# Design review: a nanobody against a YraN family protein

The target is a YraN family protein from Oceanospirillum.

Target sequence: MTSPTQKAGYKAEDEAESYLISHGLTALERNVHFKTGELDLIMQDRDTLVFVEVRYRKNKRFGSPAETVTRSKQEKLIRSALLYCQKNNITSPWRIDVVAINDNPNSVAREISWIPSAVTA

The site spans a helix bearing Leu82, Cys85 and Gln86, a loop leading into a strand at Trp94, and the C-terminal tail from Ser117 to Ala121.

Starting nanobody: QVQLQESGGGLVQPGGSLRLSCAASGSISSFLLMGWYRQAPGKQREQVATILKDGRLVYADSVKGRFTISRDNAKNTVYLQMNSLKPEDTAVYYCNALKEVRPGYYLLSWGQGTQVTVSS

The predicted pose of the binder on its target:
Amino acid sequence: MTSPTQKAGYKAEDEAESYLISHGLTALERNVHFKTGELDLIMQDRDTLVFVEVRYRKNKRFGSPAETVTRSKQEKLIRSALLYCQKNNITSPWRIDVVAINDNPNSVAREISWIPSAVTA
Amino acid sequence: QVQLQESGGGLVQPGGSLRLSCAASGSISSFLLMGWYRQAPGKQREQVATILKDGRLVYADSVKGRFTISRDNAKNTVYLQMNSLKPEDTAVYYCNALKEVRPGYYLLSWGQGTQVTVSS
């Protein structure tokens, strides 16, 4: 059962993944669920594992995507990433990136903002 | 990068006690967390006890009241005091640590494990 909001979310994840692939990352997994939250995209950037938080905003006219990720959400992302690494015996370094996709009604192209290493402890 | 070495495992009778140690190759005061996991034959590895940088403690329900995690920053060592041991506690116990090695970059390190066997 896919709502219009879920379809927009799937499209945003597809767009974020394609964008990151075009910048040299390799796709590994999507939508991995833990009690602490969901990991949207899991990608590889050379020797570094990358967890990607995908943000989609319809009719937004502002904002740095990093400014909208609360400290509480950042902590949940770190906890979820840690659970993934523990489950999958990951021994390489990892980071959390944010990709924001803004659906501006005044533009024919969607805006994509990529913030590497966006989540610090 | 971070090397972790567990010690203190062994064979013990039910009801007995053991203290596990995990020595780190570097300063543990800056780690985001350190902890213990265990894996019994034929089972998935499970969390046992975790100590966060700010001192918060997390225990698995199965060990609450019997196990105590602690740390000594001066010795760069984390301990697991295991009391009232049961045959179900038999497993290889692994130490782990999470460090932010540079801003926004994280590394999870594991020790090699130490065997704990509880049998009559």
């Amino acid at each position: 059962m896919t709502s219009p909001t879920q379809k927009a979310g799937y499209k945003a994840e597809d767009e974020a993944e394609s964008y990151l692939i075009s910048h040299g990352l390799t796709a590994l997994e999507r939508n991995v669920h833990f009690k602490t939250g969901e990991l949207d995209l899991i990608m590889q950037d050379r020797d570094t594992l990358v967890f990607v938080e995908v943000r989609y905003r319809k009719n937004k006219r502002f904002g740095s995507p990093a400014e909208t990720v609360t400290r509480s959400k950042q902590e949940k992302l770190i906890r979820s990433a840690l659970l993934y690494c523990q489950k999958n015996n990951i021994t390489s370094p990892w980071r959390i990136d944010v990709v924001a996709i803004n659906d501006n009604p005044n533009s024919v192209a969607r805006e994509i903002s990529w913030i590497p290493s966006a989540v610090t402890a | 990068q971070v090397q972790l070495q567990e010690s203190g495992g062994g064979l013990v009778q039910p009801g007995g006690s053991l203290r596990l140690s995990c020595a780190a190759s570097g300063s543990i005061s800056s780690f985001l967390l350190m902890g213990w996991y265990r894996q019994a034959p034929g089972k998935q590895r499970e969390q046992v006890a975790t100590i966060l940088k700010d001192g918060r403690l997390v225990y698995a329900d199965s060990v609450k009241g019997r196990f105590t995690i602690s740390r000594d920053n001066a010795k760069n060592t984390v301990y697991l005091q295991m009391n009232s041991l049961k045959p179900e506690d038999t497993a290889v116990y692994y130490c782990n640590a999470l460090k932010e090695v540079r801003p926004g970059y994280y590394l999870l390190s594991w020790g090699q494990g130490t065997q704990v066997t509880v049998s009559s």

Numbering is sequential along each chain and follows no antibody scheme. Initially, the binder's CDR3 lays Leu98 and Leu108 against the helix, while its Tyr106 makes a backbone-to-backbone hydrogen bond with target Trp94.

All structures and outcomes here are computed predictions; none comes from an experiment. Each round mutates the best binder so far, called the baseline, and is judged against it.

## CDR3 against the helix and strand

Round 1 puts threonine in place of Asn96, phenylalanine in place of Leu98 and leucine in place of Pro103, and ranks far worse. No reliable pose emerges. Leu98 sits against target Leu82 and Trp94, where a rigid ring may not fit, while the other two original residues only graze the target. Still, no single mutation can be blamed.

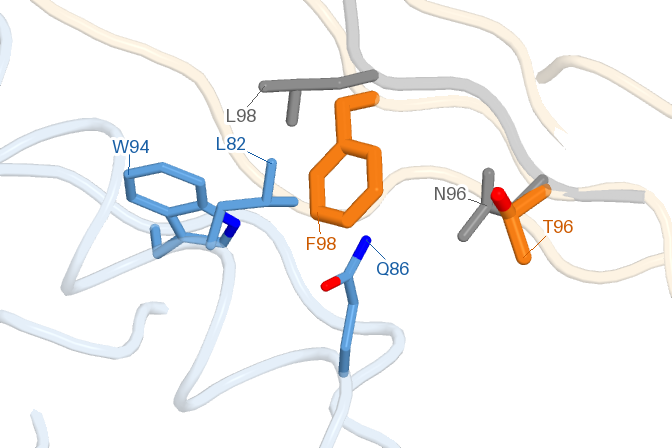
Phenylalanine in place of Leu98 and threonine in place of Asn96, overlaid on the baseline pose near target Leu82, Gln86 and Trp94, with old side chains gray, new ones orange and target residues blue. Here and below, any dashes link polar atoms that lie close in one sampled model; the text counts only contacts that most of the models share.

With valine in place of Leu32, glutamate in place of Leu98 and tyrosine in place of Pro103, round 2 also ranks far worse. The binder cannot be placed with confidence. Burying a charge beside target Leu82 and Trp94 is a plausible cost, and shortening CDR1's Leu32 may disturb its contact with target Ala121.

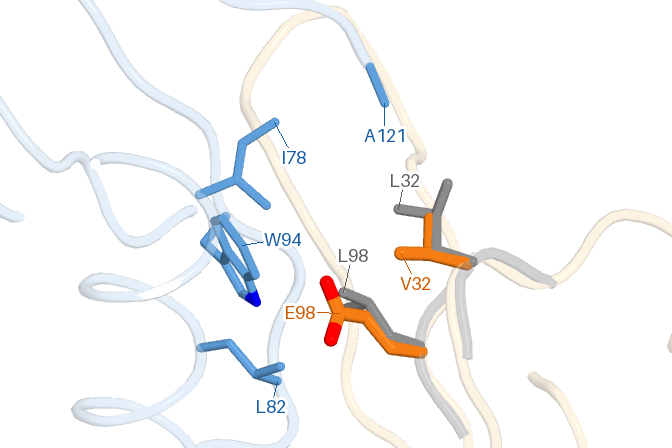
Glutamate in place of Leu98 and valine in place of Leu32, overlaid on the baseline pose near target Leu82, Trp94 and Ala121.

Round 3 tries tyrosine in place of Glu100, methionine in place of Tyr106 and threonine in place of Leu108. It ranks far worse, with no dependable pose. Tyr106 rests on target Ile78 and Trp94 and hydrogen-bonds to the backbone of the tail. Methionine offers neither ring nor hydroxyl, which may matter, although Leu108's packing on the helix is also at stake.

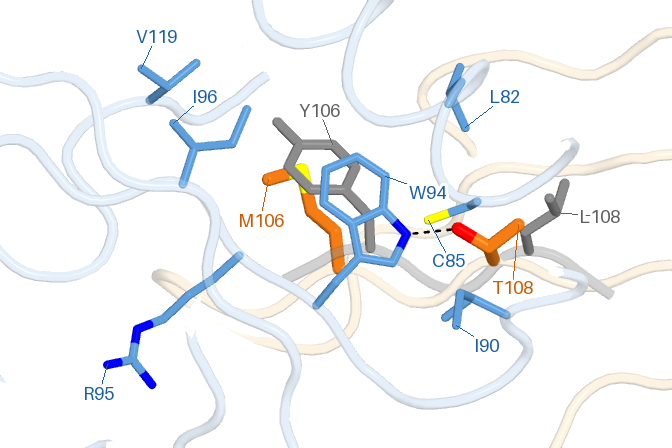
Methionine in place of Tyr106 and threonine in place of Leu108, with target Leu82, Cys85, Trp94 and Val119.

Phenylalanine in place of Tyr106, the sole mutation of round 4, ranks better and becomes the baseline. The ring keeps its contacts with target Ile78 and Trp94, and the backbone bond survives. Without the hydroxyl, hydrogen bonds to target Val119 and Ala121 give way to packing against Thr120 and Ala121 as the pose shifts. This suggests that the hydroxyl is dispensable here.

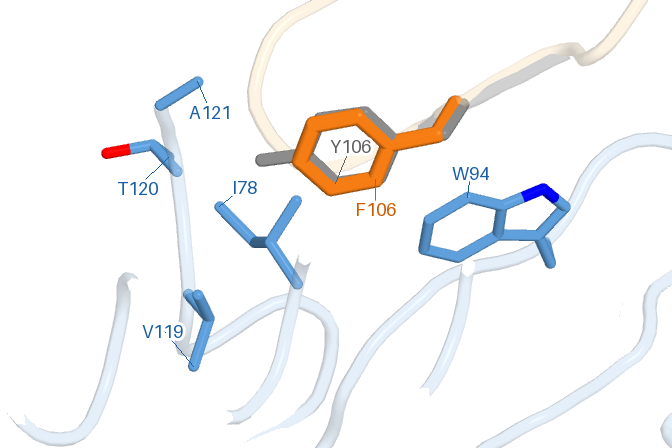
Phenylalanine in place of Tyr106, among target Ile78, Trp94, Val119, Thr120 and Ala121.

## CDR1 and the flanks of binder position 106

Round 5 combines valine in place of Leu32, glutamine in place of Asn96 and arginine in place of Tyr105. It ranks about the same, and the baseline stays. The binder adopts a different pose: position 105 leaves target Thr48 and Arg95 to skim Ala109 through Glu111. Binder Gln96 hydrogen-bonds to target Ser18, and position 32 moves from target Ala121 to the edge of Ser22. A similar rank can therefore conceal another interface.

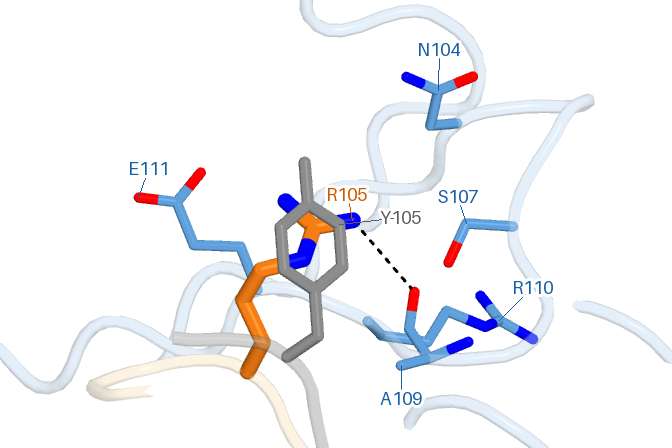
Arginine in place of Tyr105, with the old binder overlaid on the new pose near target Ala109, Arg110 and Glu111.

In round 6, serine in place of Leu32, serine in place of Tyr105 and alanine in place of Leu108 together rank better, and all carry forward. Ser32 still meets target Ala121, but Ser105 and Ala108 make only light contact. In the framework, Tyr37 trades target Gln86 for Leu83, and Arg45 settles against both. Smaller side chains may let the binder reseat on the helix.

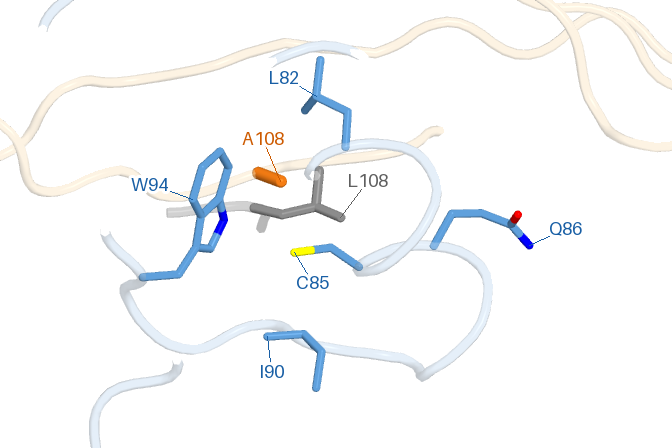
Alanine in place of Leu108, beside target Leu82, Cys85, Gln86, Ile90 and Trp94.

Round 7 restores leucine in place of Ser32 and ranks worse. Either residue touches target Ala121, but with leucine, binder Glu100 and Phe106 lose packing against the tail, even as Val101 gains contact with target Pro93. This lone mutation shows that serine is preferred in this background, perhaps because it leaves its neighbors room.

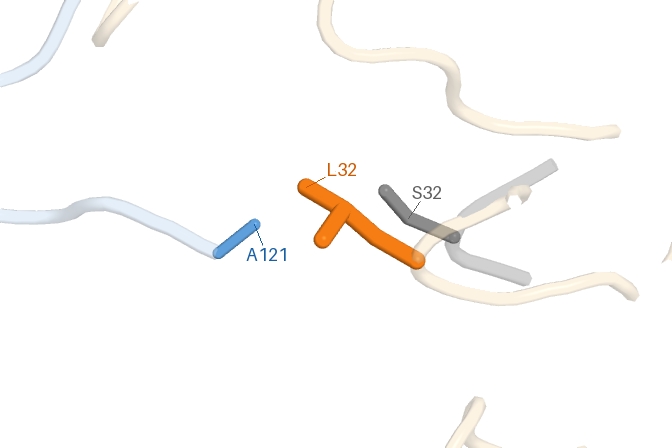
Leucine in place of Ser32, next to target Ala121.

Tyrosine in place of Ser32, isoleucine in place of Arg56 and asparagine in place of Glu100 make up round 8, which ranks far worse. No trustworthy pose results. In the baseline, CDR2's Arg56 forms a salt bridge with target Glu75, and Glu100 hydrogen-bonds to the backbone of target Ala121. Lost charges and added bulk at position 32 are both possible causes.

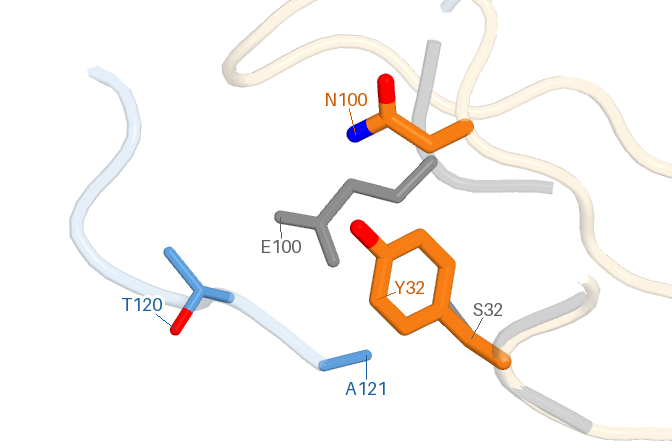
Tyrosine in place of Ser32 and asparagine in place of Glu100, overlaid on the baseline pose near target Thr120 and Ala121.

## CDR3 along the target's tail

Round 9 brings asparagine in place of Gly104, threonine in place of Ser105 and tyrosine in place of Phe106. The combination ranks better and is the new baseline. Where glycine only brushes the tail, Asn104 lies against target Ser117, Val119 and Thr120, hydrogen-bonding to the Ser117 backbone and to Thr120. Thr105 stays in light contact, and Tyr106 regains a bond to the backbone of target Ala121.

Elsewhere, binder Arg102 gains a hydrogen bond to target Thr48 and Ala108 closes on target Cys85, while binder Ser32 and Glu100 loosen from the tail. The new amide plausibly suits the tail's polar groups, but its contribution is not isolated.

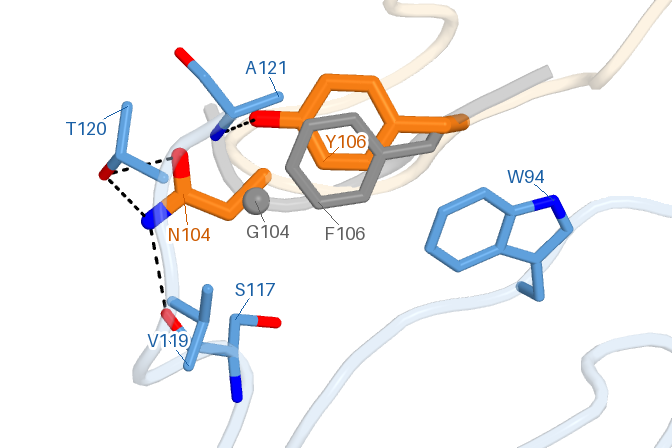
Tyrosine in place of Phe106 and asparagine in place of Gly104, with target Trp94, Ser117, Val119, Thr120 and Ala121.

Round 10, with arginine in place of Leu33, lysine in place of Arg56 and leucine in place of Tyr106, ranks far worse. The pose is unresolved. Leucine lacks the flat ring that lies against target Trp94, and Arg33 would bring charge near the target's nonpolar Ile78 and Leu82. Lysine keeps the charge facing target Glu75, though with different geometry.

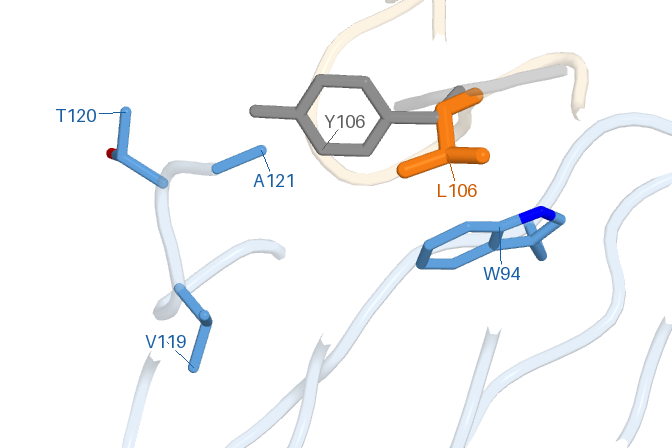
Leucine in place of Tyr106, overlaid on the baseline pose near target Trp94, Val119, Thr120 and Ala121.

Alanine in place of Ser32, isoleucine in place of Asn96 and histidine in place of Tyr106 rank worse in round 11. Histidine preserves the packing and backbone bond at target Trp94 but loses the Ala121 contacts. Ile96 gains contact with target Leu82 just as binder Leu98 loses it, and Asn104 drops its bond to target Thr120. The added packing apparently does not repay these losses.

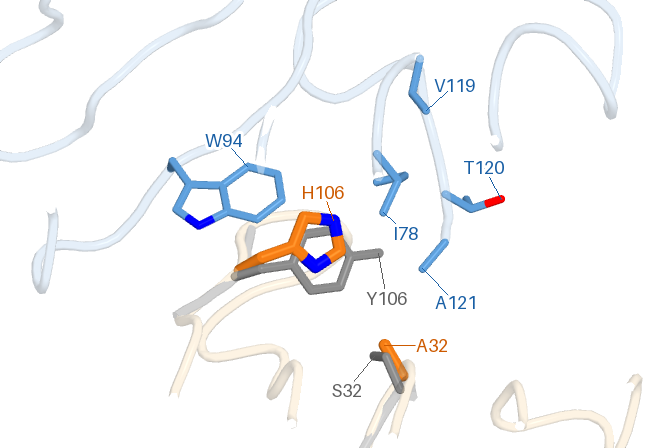
Histidine in place of Tyr106 and alanine in place of Ser32, near target Ile78, Trp94, Thr120 and Ala121.

Round 12 sets leucine in place of Phe31, lysine in place of Thr105 and phenylalanine in place of Tyr106, and ranks worse. The binder takes a different pose, with Phe106 against target Glu15, Tyr19, Arg110 and Ile112, and its backbone bond transferred to Arg110. Position 31 makes no steady contact either way. As in round 5, a long, positive side chain at 105 accompanies relocation, a suggestive but unproven link.

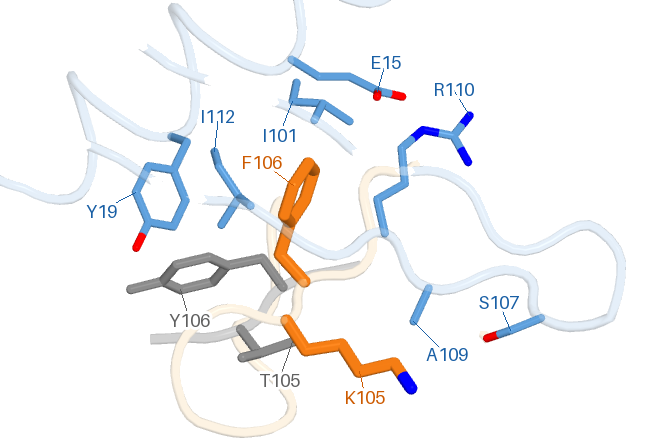
Phenylalanine in place of Tyr106 and lysine in place of Thr105, with the old binder overlaid on the new pose near target Glu15, Tyr19, Arg110 and Ile112.

## The polar rim and nonpolar center

For round 13, the mutations are aspartate in place of Asn96, asparagine in place of Arg102 and leucine in place of Asn104. The variant ranks far worse and has no convincing pose. Asparagine cannot reproduce Arg102's salt bridge with target Asp47, leucine's side chain cannot hydrogen-bond to the tail, and aspartate would put charge near target Leu82. Any of these could contribute.

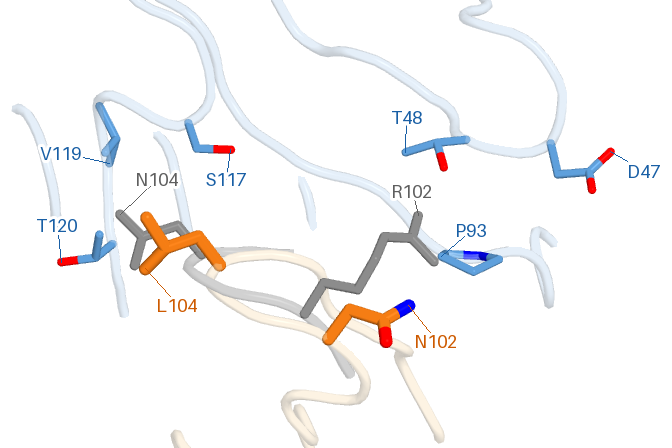
Leucine in place of Asn104 and asparagine in place of Arg102, with target Asp47, Thr48, Ser117 and Thr120.

Arginine in place of Pro103, aspartate in place of Tyr106 and phenylalanine in place of Leu107 leave round 14 ranking far worse. Placement is again uncertain. Aspartate swaps the ring beside target Trp94 for a small charged group. Removing proline may also loosen the loop, and phenylalanine may crowd target Ser92 and Pro93, where Leu107 rests.

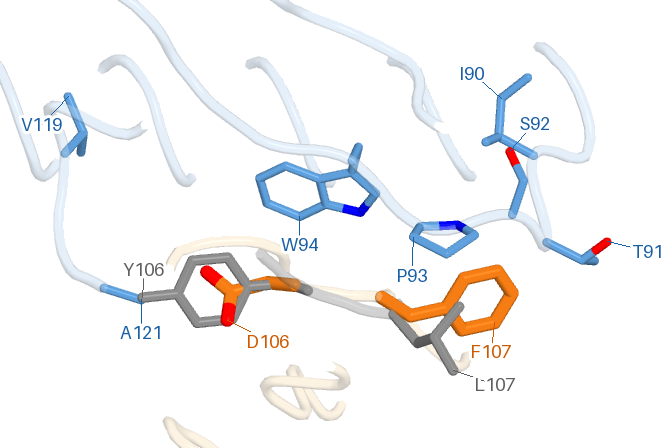
Aspartate in place of Tyr106 and phenylalanine in place of Leu107, overlaid on the baseline pose near target Ser92, Pro93, Trp94 and Ala121.

Round 15 uses valine in place of Leu33, phenylalanine in place of Leu98 and leucine in place of Arg102. It too ranks far worse, without a credible pose. As in round 1, phenylalanine may be too bulky against target Leu82 and Trp94, but removing the charge that pairs with target Asp47 could equally explain the result.

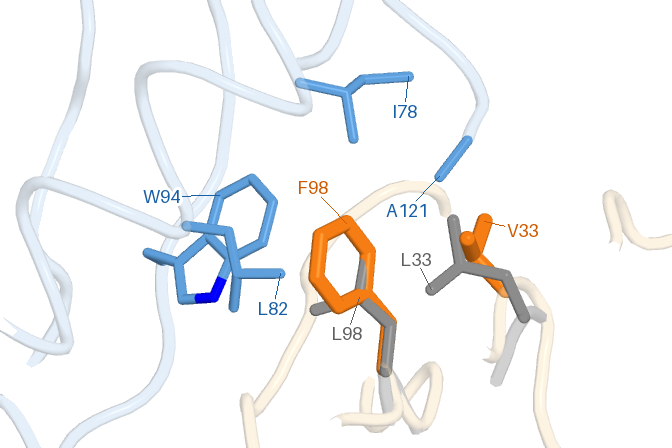
Phenylalanine in place of Leu98 and valine in place of Leu33, near target Ile78, Leu82 and Trp94.

## The whole interface

The best design comes from round 9 and ranks far better than the start, with a confidently predicted interface. Overall, it carries serine in place of Leu32, asparagine in place of Gly104, threonine in place of Tyr105 and alanine in place of Leu108.

Final nanobody: QVQLQESGGGLVQPGGSLRLSCAASGSISSFSLMGWYRQAPGKQREQVATILKDGRLVYADSVKGRFTISRDNAKNTVYLQMNSLKPEDTAVYYCNALKEVRPNTYLASWGQGTQVTVSS

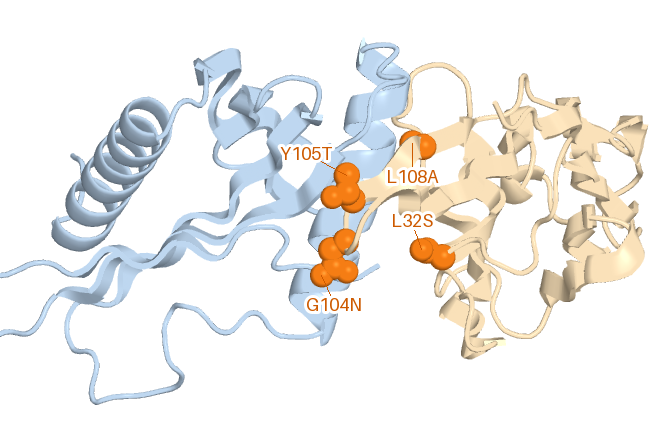
The final complex, with the target pale blue, the binder pale orange and side chains that differ from the start as orange spheres.

The predictions favor an aromatic ring at binder position 106, tyrosine or phenylalanine, with its backbone paired to target Trp94. Around it, the best design keeps Leu98 against target Leu82 and Trp94, and Leu107 against target Pro93, while framework Tyr37, Arg45 and Trp110 cover the helix. At the rim, the favored arrangement has an amide at binder position 104 for the tail, and arginines at 56 and 102 for target Glu75 and Asp47. Small side chains appear to suit binder positions 32, 105 and 108.

The predictions argue against nonaromatic residues at binder position 106, a ring or negative charge at 98, bulk at 32, long positive side chains at 105, and removal of either salt bridge. Only phenylalanine over tyrosine at 106 and serine over leucine at 32 rest on single mutations, each in one background; the other preferences are inferred from combined mutations and modelled contacts.